Researcher: The nanobody covers a stretch of strands, loops and one helix on a Paenibacillus HicB family antitoxin, from a type II toxin-antitoxin system.

The target sequence is MQKDIEYYMSLNYTYRFQYVTNDPNYPQGYYFGSFEELDGCHTDAPTVEQLLTDLEEVKRDWLETKLEMGFPVPEPKR

The starting nanobody is QVQLVESGGGSVQAGGSLRLSCAASGVTVSGYPMGWFRQAPGKQREFVAAIFGRGGFTYYADSVKGRFTITRDNAKNTMYLQMDSLKPEDTAVYYCNAEVRDDYGDKTDYWGQGTQVTVSS

Backbone model:
């Protein structure tokens, strides 16, 4: 059975979030997020709501790239 | 390897315009917070403008609001600073920065070598 993009998008990958404050280069602050299981799958945004939206988009891009190139795609462990 | 290369600096009379470019390699300009900073002789480096997020959210120092515009071109992997209504106070070396974070949020800042902007009265 072939696992396609919609199979992986349905899995419950684990979010990581960080609110970046007190950075002298970016004093207004921002949110940074990534997926624990997906190396290099991350983004930043000015609000949590925008971050969650953007994380779903970068997850899809990340998964599509790995599938197209034939690299292994990790799955979350519960 | 992350590399940032600024260009477009020069000399201009007050009221003039310049456009700075920051060409990036080893990093995607839309993937991390990026910004422009400047340092005048005898002063500390100061923040000028930033762009971040997939939607290209921007932030400006009060001293440049309404005169400077930060943009990026994802296809060229380049960030820009359009500087209008230049004043002698804008004279400085301008640097671009990328704030790269790993999956755990640990940061590394990358800087270009700088480009000189001189505004004469």
């Amino acid at each position: 059975m072939q696992k396609d993009i919609e199979y992986y998008m349905s899995l419950n990958y684990t979010y990581r979030f960080q609110y970046v404050t007190n950075d002298p280069n970016y004093p207004q602050g921002y949110y940074f997020g990534s997926f624990e299981e997906l190396d290099g799958c991350h983004t930043d945004a000015p609000t949590v709501e925008q971050l969650l939206t953007d994380l779903e988009e970068v997850k899809r891009d990340w998964l599509e790239t790995k599938l197209e190139m034939g690299f292994p795609v990790p799955e979350p462990k519960r | 390897q992350v590399q940032l290369v600024e260009s477009g600096g020069g000399s201009v009379q007050a009221g003039g315009s310049l456009r700075l470019s920051c060409a990036a390699s080893g990093v995607t300009v839309s993937g991390y917070p990026m910004g422009w900073f400047r340092q005048a002789p005898g002063k500390q480096r100061e923040f000028v403008a930033a762009i971040f997020g997939r939607g290209g959210f921007t932030y400006y120092a009060d001293s440049v609001k309404g005169r400077f515009t930060i943009t990026r071109d994802n296809a060229k992997n380049t960030m820009y600073l359009q500087m209008d209504s230049l004043k002698p106070e804008d004279t400085a070396v301008y640097y671009c920065n990328a704030e790269v974070r790993d999956d755990y949020g640990d940061k590394t800042d990358y800087w270009g070598q700088g480009t000189q902007v001189t505004v004469s009265s």

What is that surface like?

Modeller: It mixes aromatic and acidic residues. The target's strands carry Tyr30, Phe32, His42 and Asp44, its loops Asp23, Tyr26 and Pro46, and its helix Asp54, Glu57 and Asp61. Numbering is sequential along each chain, without an antibody scheme. All structures and effects on binding here are computed, not measured. Each design is compared with the reference, the best so far.

Researcher: In CDR3, Glu99 lies against target Tyr26, hydrogen-bonds to Tyr30 and sits near Asp23. What does E99L do?

Modeller: Predicted binding is stronger, and this becomes the reference. Leu99 rests against both tyrosines, while binder Arg101 gains a salt bridge to target Asp44 and binder Tyr32 leaves target His42. Nonpolar contact and relief of charge repulsion probably outweigh the lost hydrogen bond.

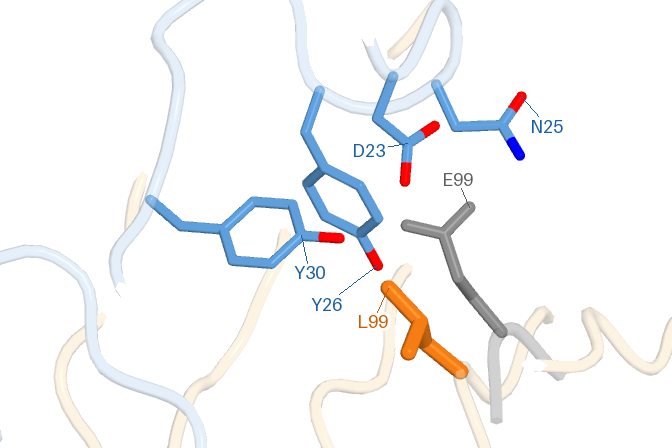
E99L near target Asp23, Tyr26 and Tyr30, with the old side chain gray, the new one orange and target residues blue. Dashes in these pictures mark polar contacts in a single prediction; some don't hold up in repeat predictions, and the text doesn't count them.

Researcher: Gly55 in CDR2 only grazes target Gln50 and Asp54. What about G55L?

Modeller: It is computed to be highly unfavorable, with no reliable binding arrangement. There may be little room beside the helix, or the loop may need glycine's flexibility.

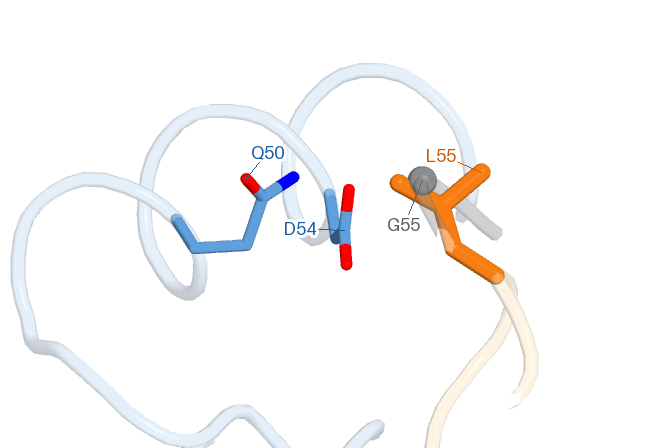
G55L beside target Gln50 and Asp54.

Researcher: And G55R, at that same lightly touching position?

Modeller: It underperforms in silico. Arg55 forms salt bridges with target Asp54 and Glu57, but binder Phe52 loses target Tyr26 and binder Leu99 loses Tyr30. Complementary charge may only partly offset the cost of replacing glycine.

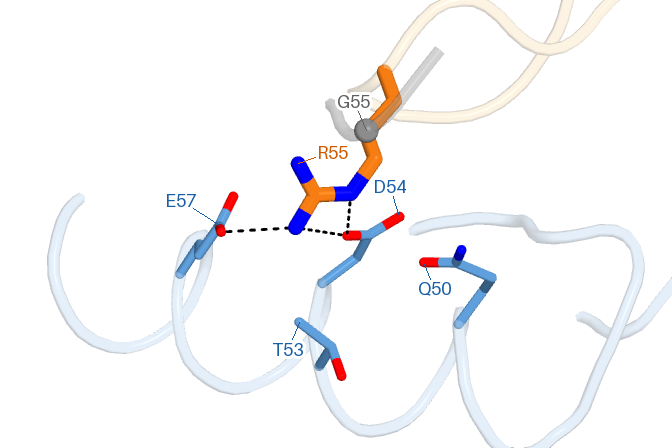
G55R with target Gln50, Thr53, Asp54 and Glu57.

Researcher: Gly35, in CDR1, makes faint contact with target Tyr26. How does G35M fare?

Modeller: Predicted binding is much weaker, and the complex has no dependable geometry. Methionine probably fills space that the tyrosine ring needs.

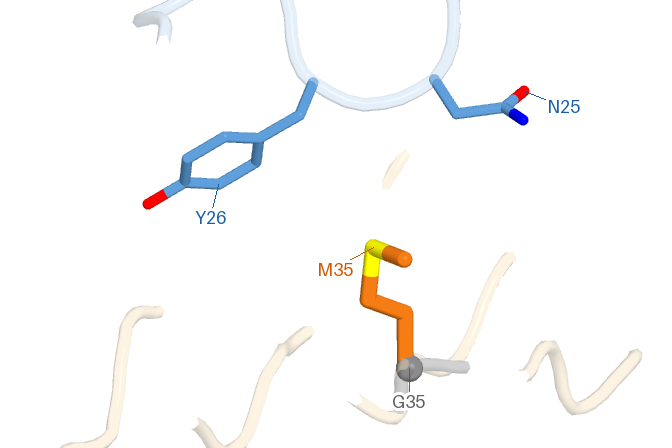
G35M near target Asn25 and Tyr26.

Researcher: Arg101 in CDR3 lies against target Phe32 and forms that salt bridge with Asp44. What happens with R101K?

Modeller: It is predicted to be strongly deleterious, leaving the placement uncertain. Lysine keeps the charge, so the site probably needs arginine's flat guanidinium group, which can meet an aromatic ring and a carboxylate together.

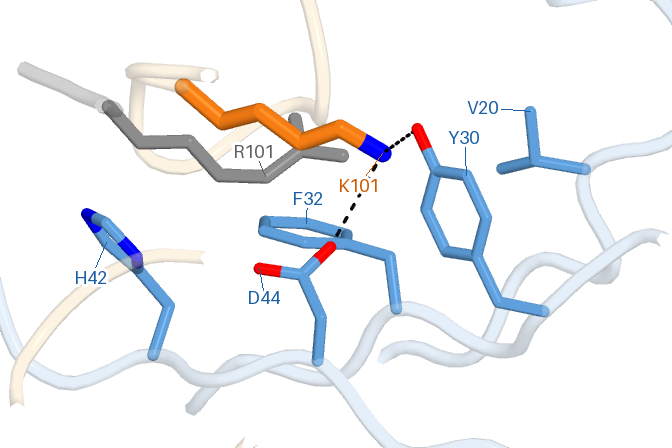
R101K with target Tyr30, Phe32, His42 and Asp44.

Researcher: Arg54 in CDR2 touches target Glu57 and Val58, pairs with Asp61 and makes a backbone hydrogen bond to Asp54. Asp103 in CDR3 bonds backbone to backbone with target Gly40. What about R54L+D103Y?

Modeller: The pair is expected to enhance affinity, and both substitutions enter the reference. Leu54 rests on target Glu57, and Tyr103 covers Asp39 and Gly40. Framework residues Phe37 and Phe47 also reach target Tyr26. Removing an acid near target Asp39 may help, but this design alone cannot divide the credit.

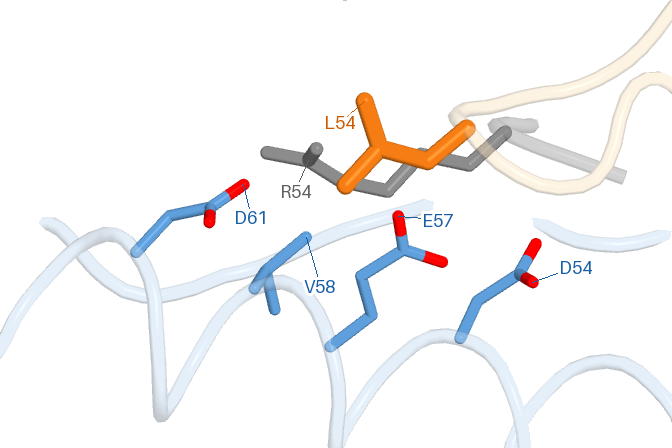
R54L with target Asp54, Glu57, Val58 and Asp61.

Researcher: On this reference, Gly55 still just brushes target Gln50 and Asp54. What does G55L do here?

Modeller: It is again computed to be very unfavorable. This time the nanobody has a defined position, but leucine only skims target Gln50, Thr53 and Asp54. It seems to offer little in return for glycine's compactness or flexibility.

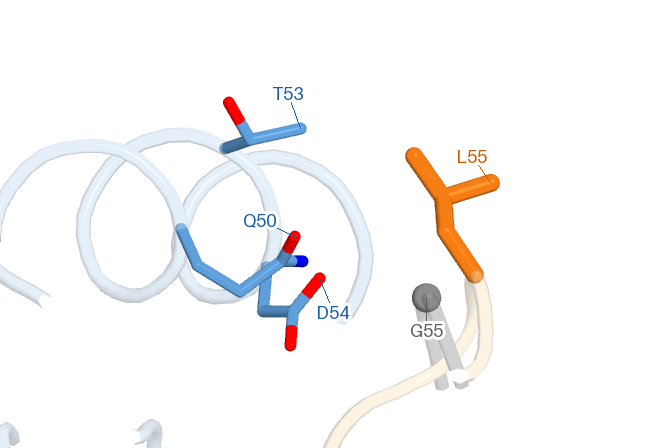
G55L beside target Gln50, Thr53 and Asp54.

Researcher: In CDR2, Phe52 contacts target Tyr26, Tyr30, Asp44, Ala45 and Pro46, while Phe57 meets Pro46 and Gln50. How does F52R+F57G compare?

Modeller: It underperforms badly in silico, with no trustworthy model of the complex. Losing both rings probably strips away much of the nonpolar contact around target Pro46, though neither substitution can be blamed individually.

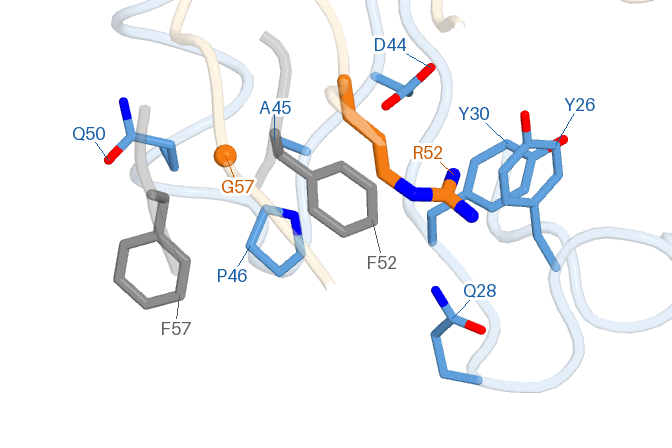
F52R+F57G with target Tyr26, Tyr30, Asp44, Pro46 and Gln50.

Researcher: Pro33 in CDR1 sits against target Asp44. What about P33N?

Modeller: It is predicted to be neutral, so the reference keeps proline. Asn33 preserves the contact and adds a hydrogen bond to that aspartate. The bond may only repay the cost of taking polar groups out of water.

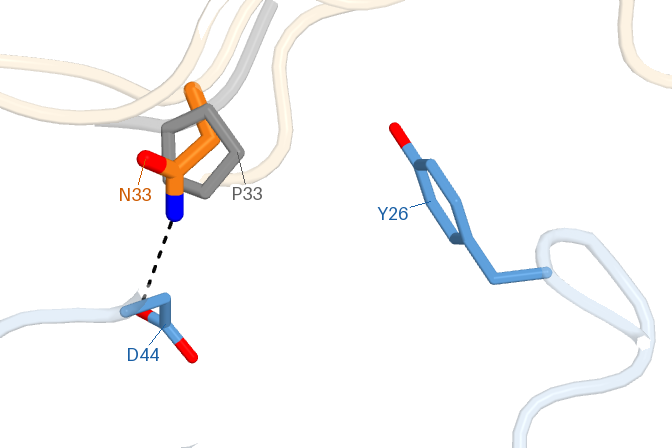
P33N near target Tyr26 and Asp44.

Researcher: Asp102 in CDR3 hydrogen-bonds through its backbone to target His42. What does D102F do?

Modeller: It is expected to reduce affinity sharply, and no convincing complex emerges. A backbone bond could in principle survive the substitution, so the contacts do not explain this.

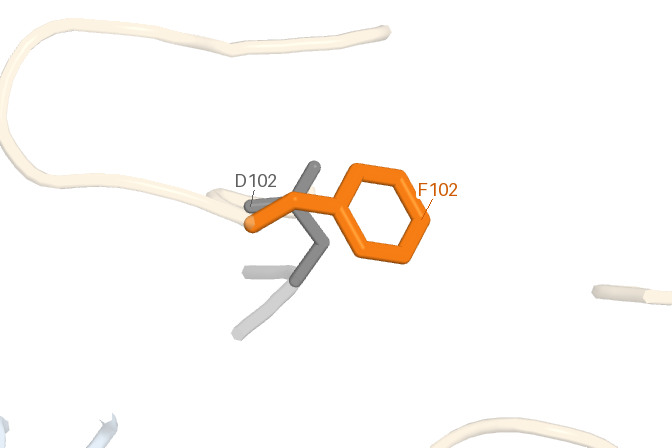
D102F, with no target residue close enough to be drawn.

Researcher: And D102Y, at the same backbone link to target His42?

Modeller: Predicted binding is far weaker here too, and the arrangement is unresolved. Aspartate may help shape CDR3, or both rings may be too bulky.

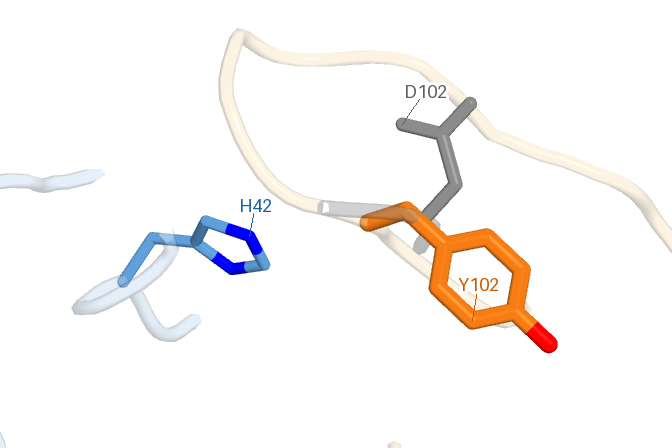
D102Y laid onto the reference pose, near target His42.

Researcher: Leu99 in CDR3 lies against target Tyr26 and Tyr30. How does L99N fare?

Modeller: It is predicted to be highly deleterious, with no reliable placement. Asparagine is about leucine's size but polar. Together with the earlier glutamate, this suggests that the tyrosines prefer a hydrophobic neighbor, and that lacking a negative charge is not enough.

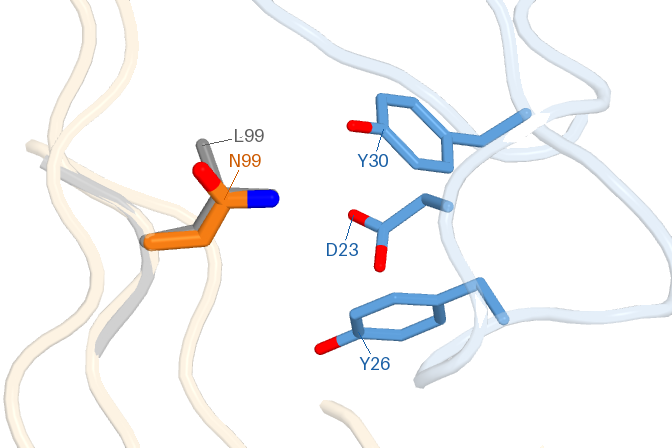
L99N laid onto the reference pose, with target Asp23, Tyr26 and Tyr30.

Researcher: Back at Pro33, against target Asp44, what happens with P33R?

Modeller: It is computed to be strongly unfavorable. Arg33 forms a salt bridge with target Asp23 instead, and binder Leu99 loses target Tyr30. Proline and asparagine are compact, whereas the long arginine probably disturbs its neighbors.

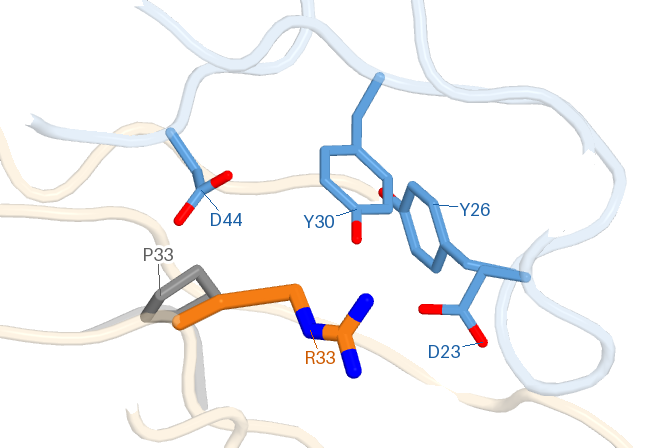
P33R with target Asp23, Tyr26, Tyr30 and Asp44.

Researcher: Asp109 in CDR3 sits near the like-charged target Asp23. What about D109G?

Modeller: Predicted binding is weaker. Gly109 makes no lasting contact, and binder Ala50 loses target Tyr26. Removing the repulsion might have helped, but glycine may loosen the base of CDR3.

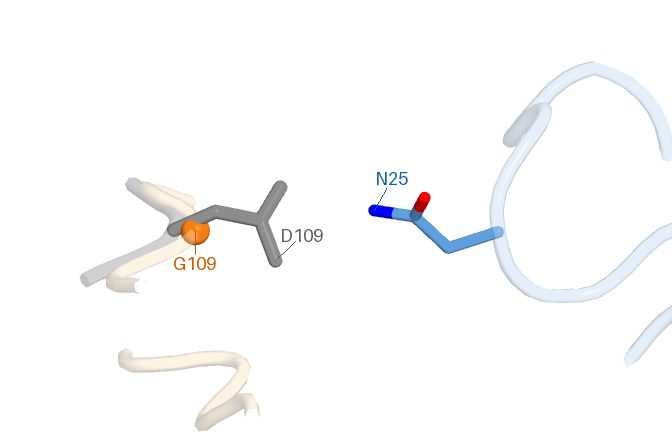
D109G near target Asn25.

Researcher: Leu54 in CDR2 rests on target Glu57. What does the reversal L54R show?

Modeller: It is predicted to be neutral, and leucine stays. Arg54 touches target Glu57 and recovers the salt bridge to Asp61 without net benefit. That points to D103Y as the source of the earlier pair's gain.

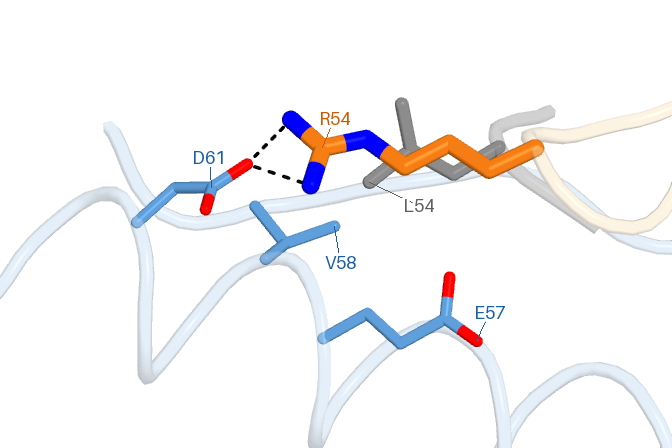
L54R with target Glu57, Val58 and Asp61.

Researcher: Phe52 in CDR2 spans target Tyr26, Tyr30, Asp44, Ala45 and Pro46. How does F52L compare?

Modeller: It is expected to reduce affinity greatly. Of those partners, Leu52 keeps only Ala45 and Pro46, and binder Phe37 and Phe47 lose target Tyr26. Hydrophobicity alone seems insufficient without the ring's breadth.

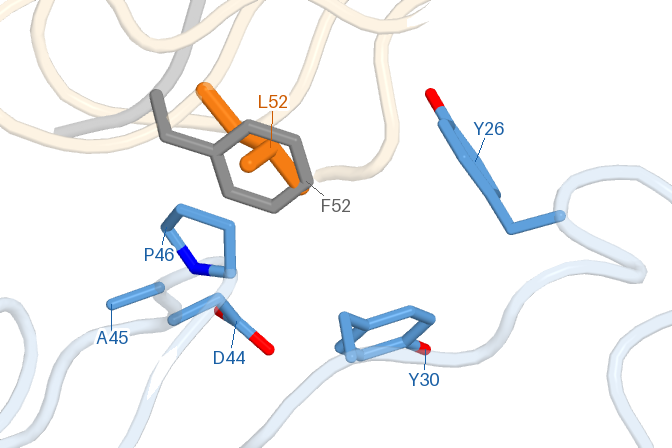
F52L with target Tyr26, Tyr30, Asp44, Ala45 and Pro46.

Researcher: Gly55 lightly touches target Gln50 and Asp54. Lys107 in CDR3 pairs with target Asp23 and hydrogen-bonds to Tyr30. What about G55D+K107R?

Modeller: The pair underperforms severely in silico, and the binding geometry is uncertain. Aspartate replaces a sensitive glycine and brings negative charge toward an acidic helix, which could suffice. The effect of K107R alone is unknown.

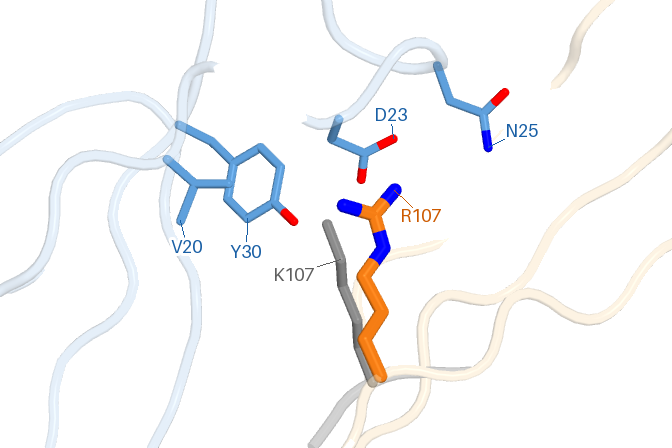
K107R laid onto the reference pose, with target Val20, Asp23, Asn25 and Tyr30.

Researcher: Tyr103 in CDR3 covers target Asp39 and Gly40. What does Y103N do?

Modeller: It is computed to be unfavorable. Asn103 touches target Gly40 and bonds with it backbone to backbone, as the original aspartate did, but loses Asp39. Tyrosine's advantage therefore probably involves its broad ring, beyond simply removing a charge.

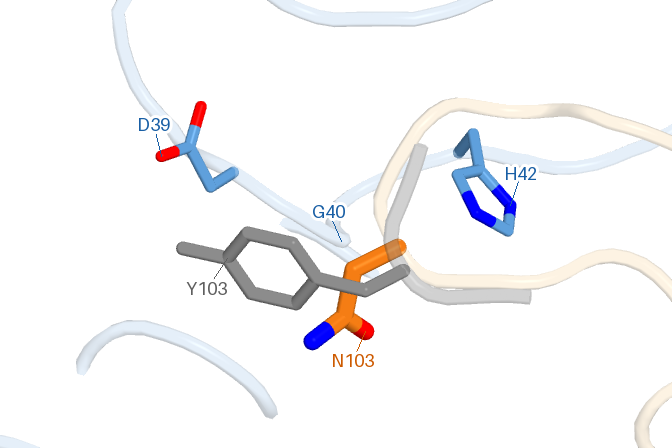
Y103N with target Asp39, Gly40 and His42.

Researcher: Tyr59 in CDR2 lies against target Gln28. How does Y59V fare?

Modeller: It is predicted to be beneficial and joins the reference. Val59 keeps target Gln28 and adds Pro46. Binder Phe57 reaches target Thr53 and Asp54, and binder Leu54 gains a backbone hydrogen bond to Asp54. The smaller side chain may let CDR2 settle closer, although those helix contacts also appear with the neutral P33N and so cannot fully explain the gain.

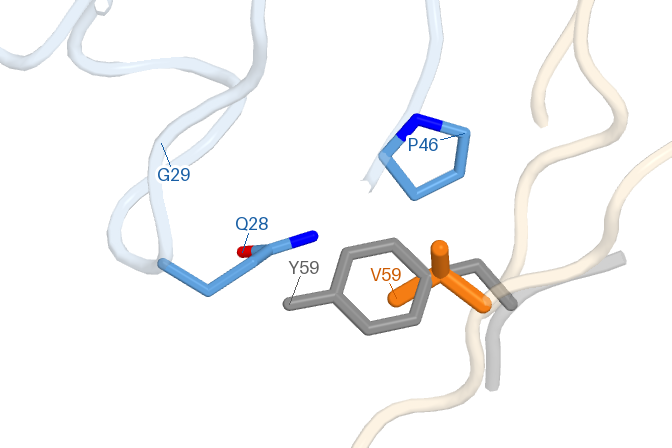
Y59V with target Gln28, Gly29 and Pro46.

Researcher: Which design comes out best overall?

Modeller: It is R54L+Y59V+E99L+D103Y, with a confidently modelled interface and far stronger predicted binding than the starting nanobody.

Its sequence is QVQLVESGGGSVQAGGSLRLSCAASGVTVSGYPMGWFRQAPGKQREFVAAIFGLGGFTVYADSVKGRFTITRDNAKNTMYLQMDSLKPEDTAVYYCNALVRDYYGDKTDYWGQGTQVTVSS

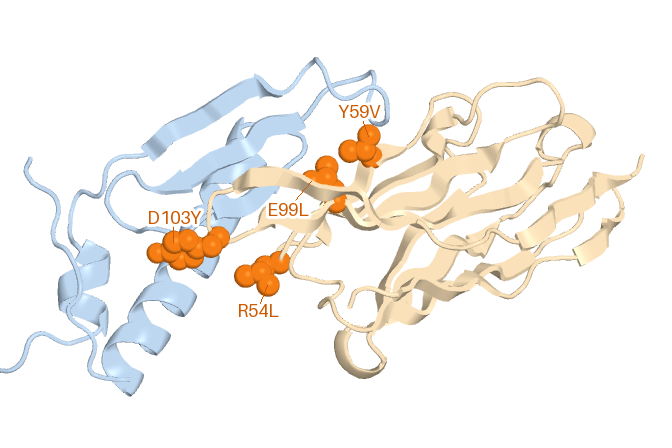
The final complex, with the target pale blue, the binder pale orange and side chains that differ from the start as orange spheres.

Researcher: What does this target want from a binder?

Modeller: The predictions favor nonpolar contact around target Tyr26, Tyr30 and Pro46, supplied by the binder's aromatic Phe52, hydrophobic Leu99 and compact Val59. Binder Phe37, Phe47 and Phe57 also line the interface, though none is varied alone. They favor arginine at binder position 101, against target Phe32 and Asp44, and tyrosine at 103, over target Asp39 and Gly40. Binder position 54 accepts leucine or arginine, and 33 accepts proline or asparagine.

They disfavor replacing binder Gly35 or Gly55 with the larger residues tried, and they disfavor arginine at 33, polar residues at 99, aromatic rings at 102 and glycine at 109. Although the target is acidic, an extra salt bridge brings no predicted gain at binder positions 33, 54 or 55, so shape and nonpolar fit appear to matter more than added positive charge.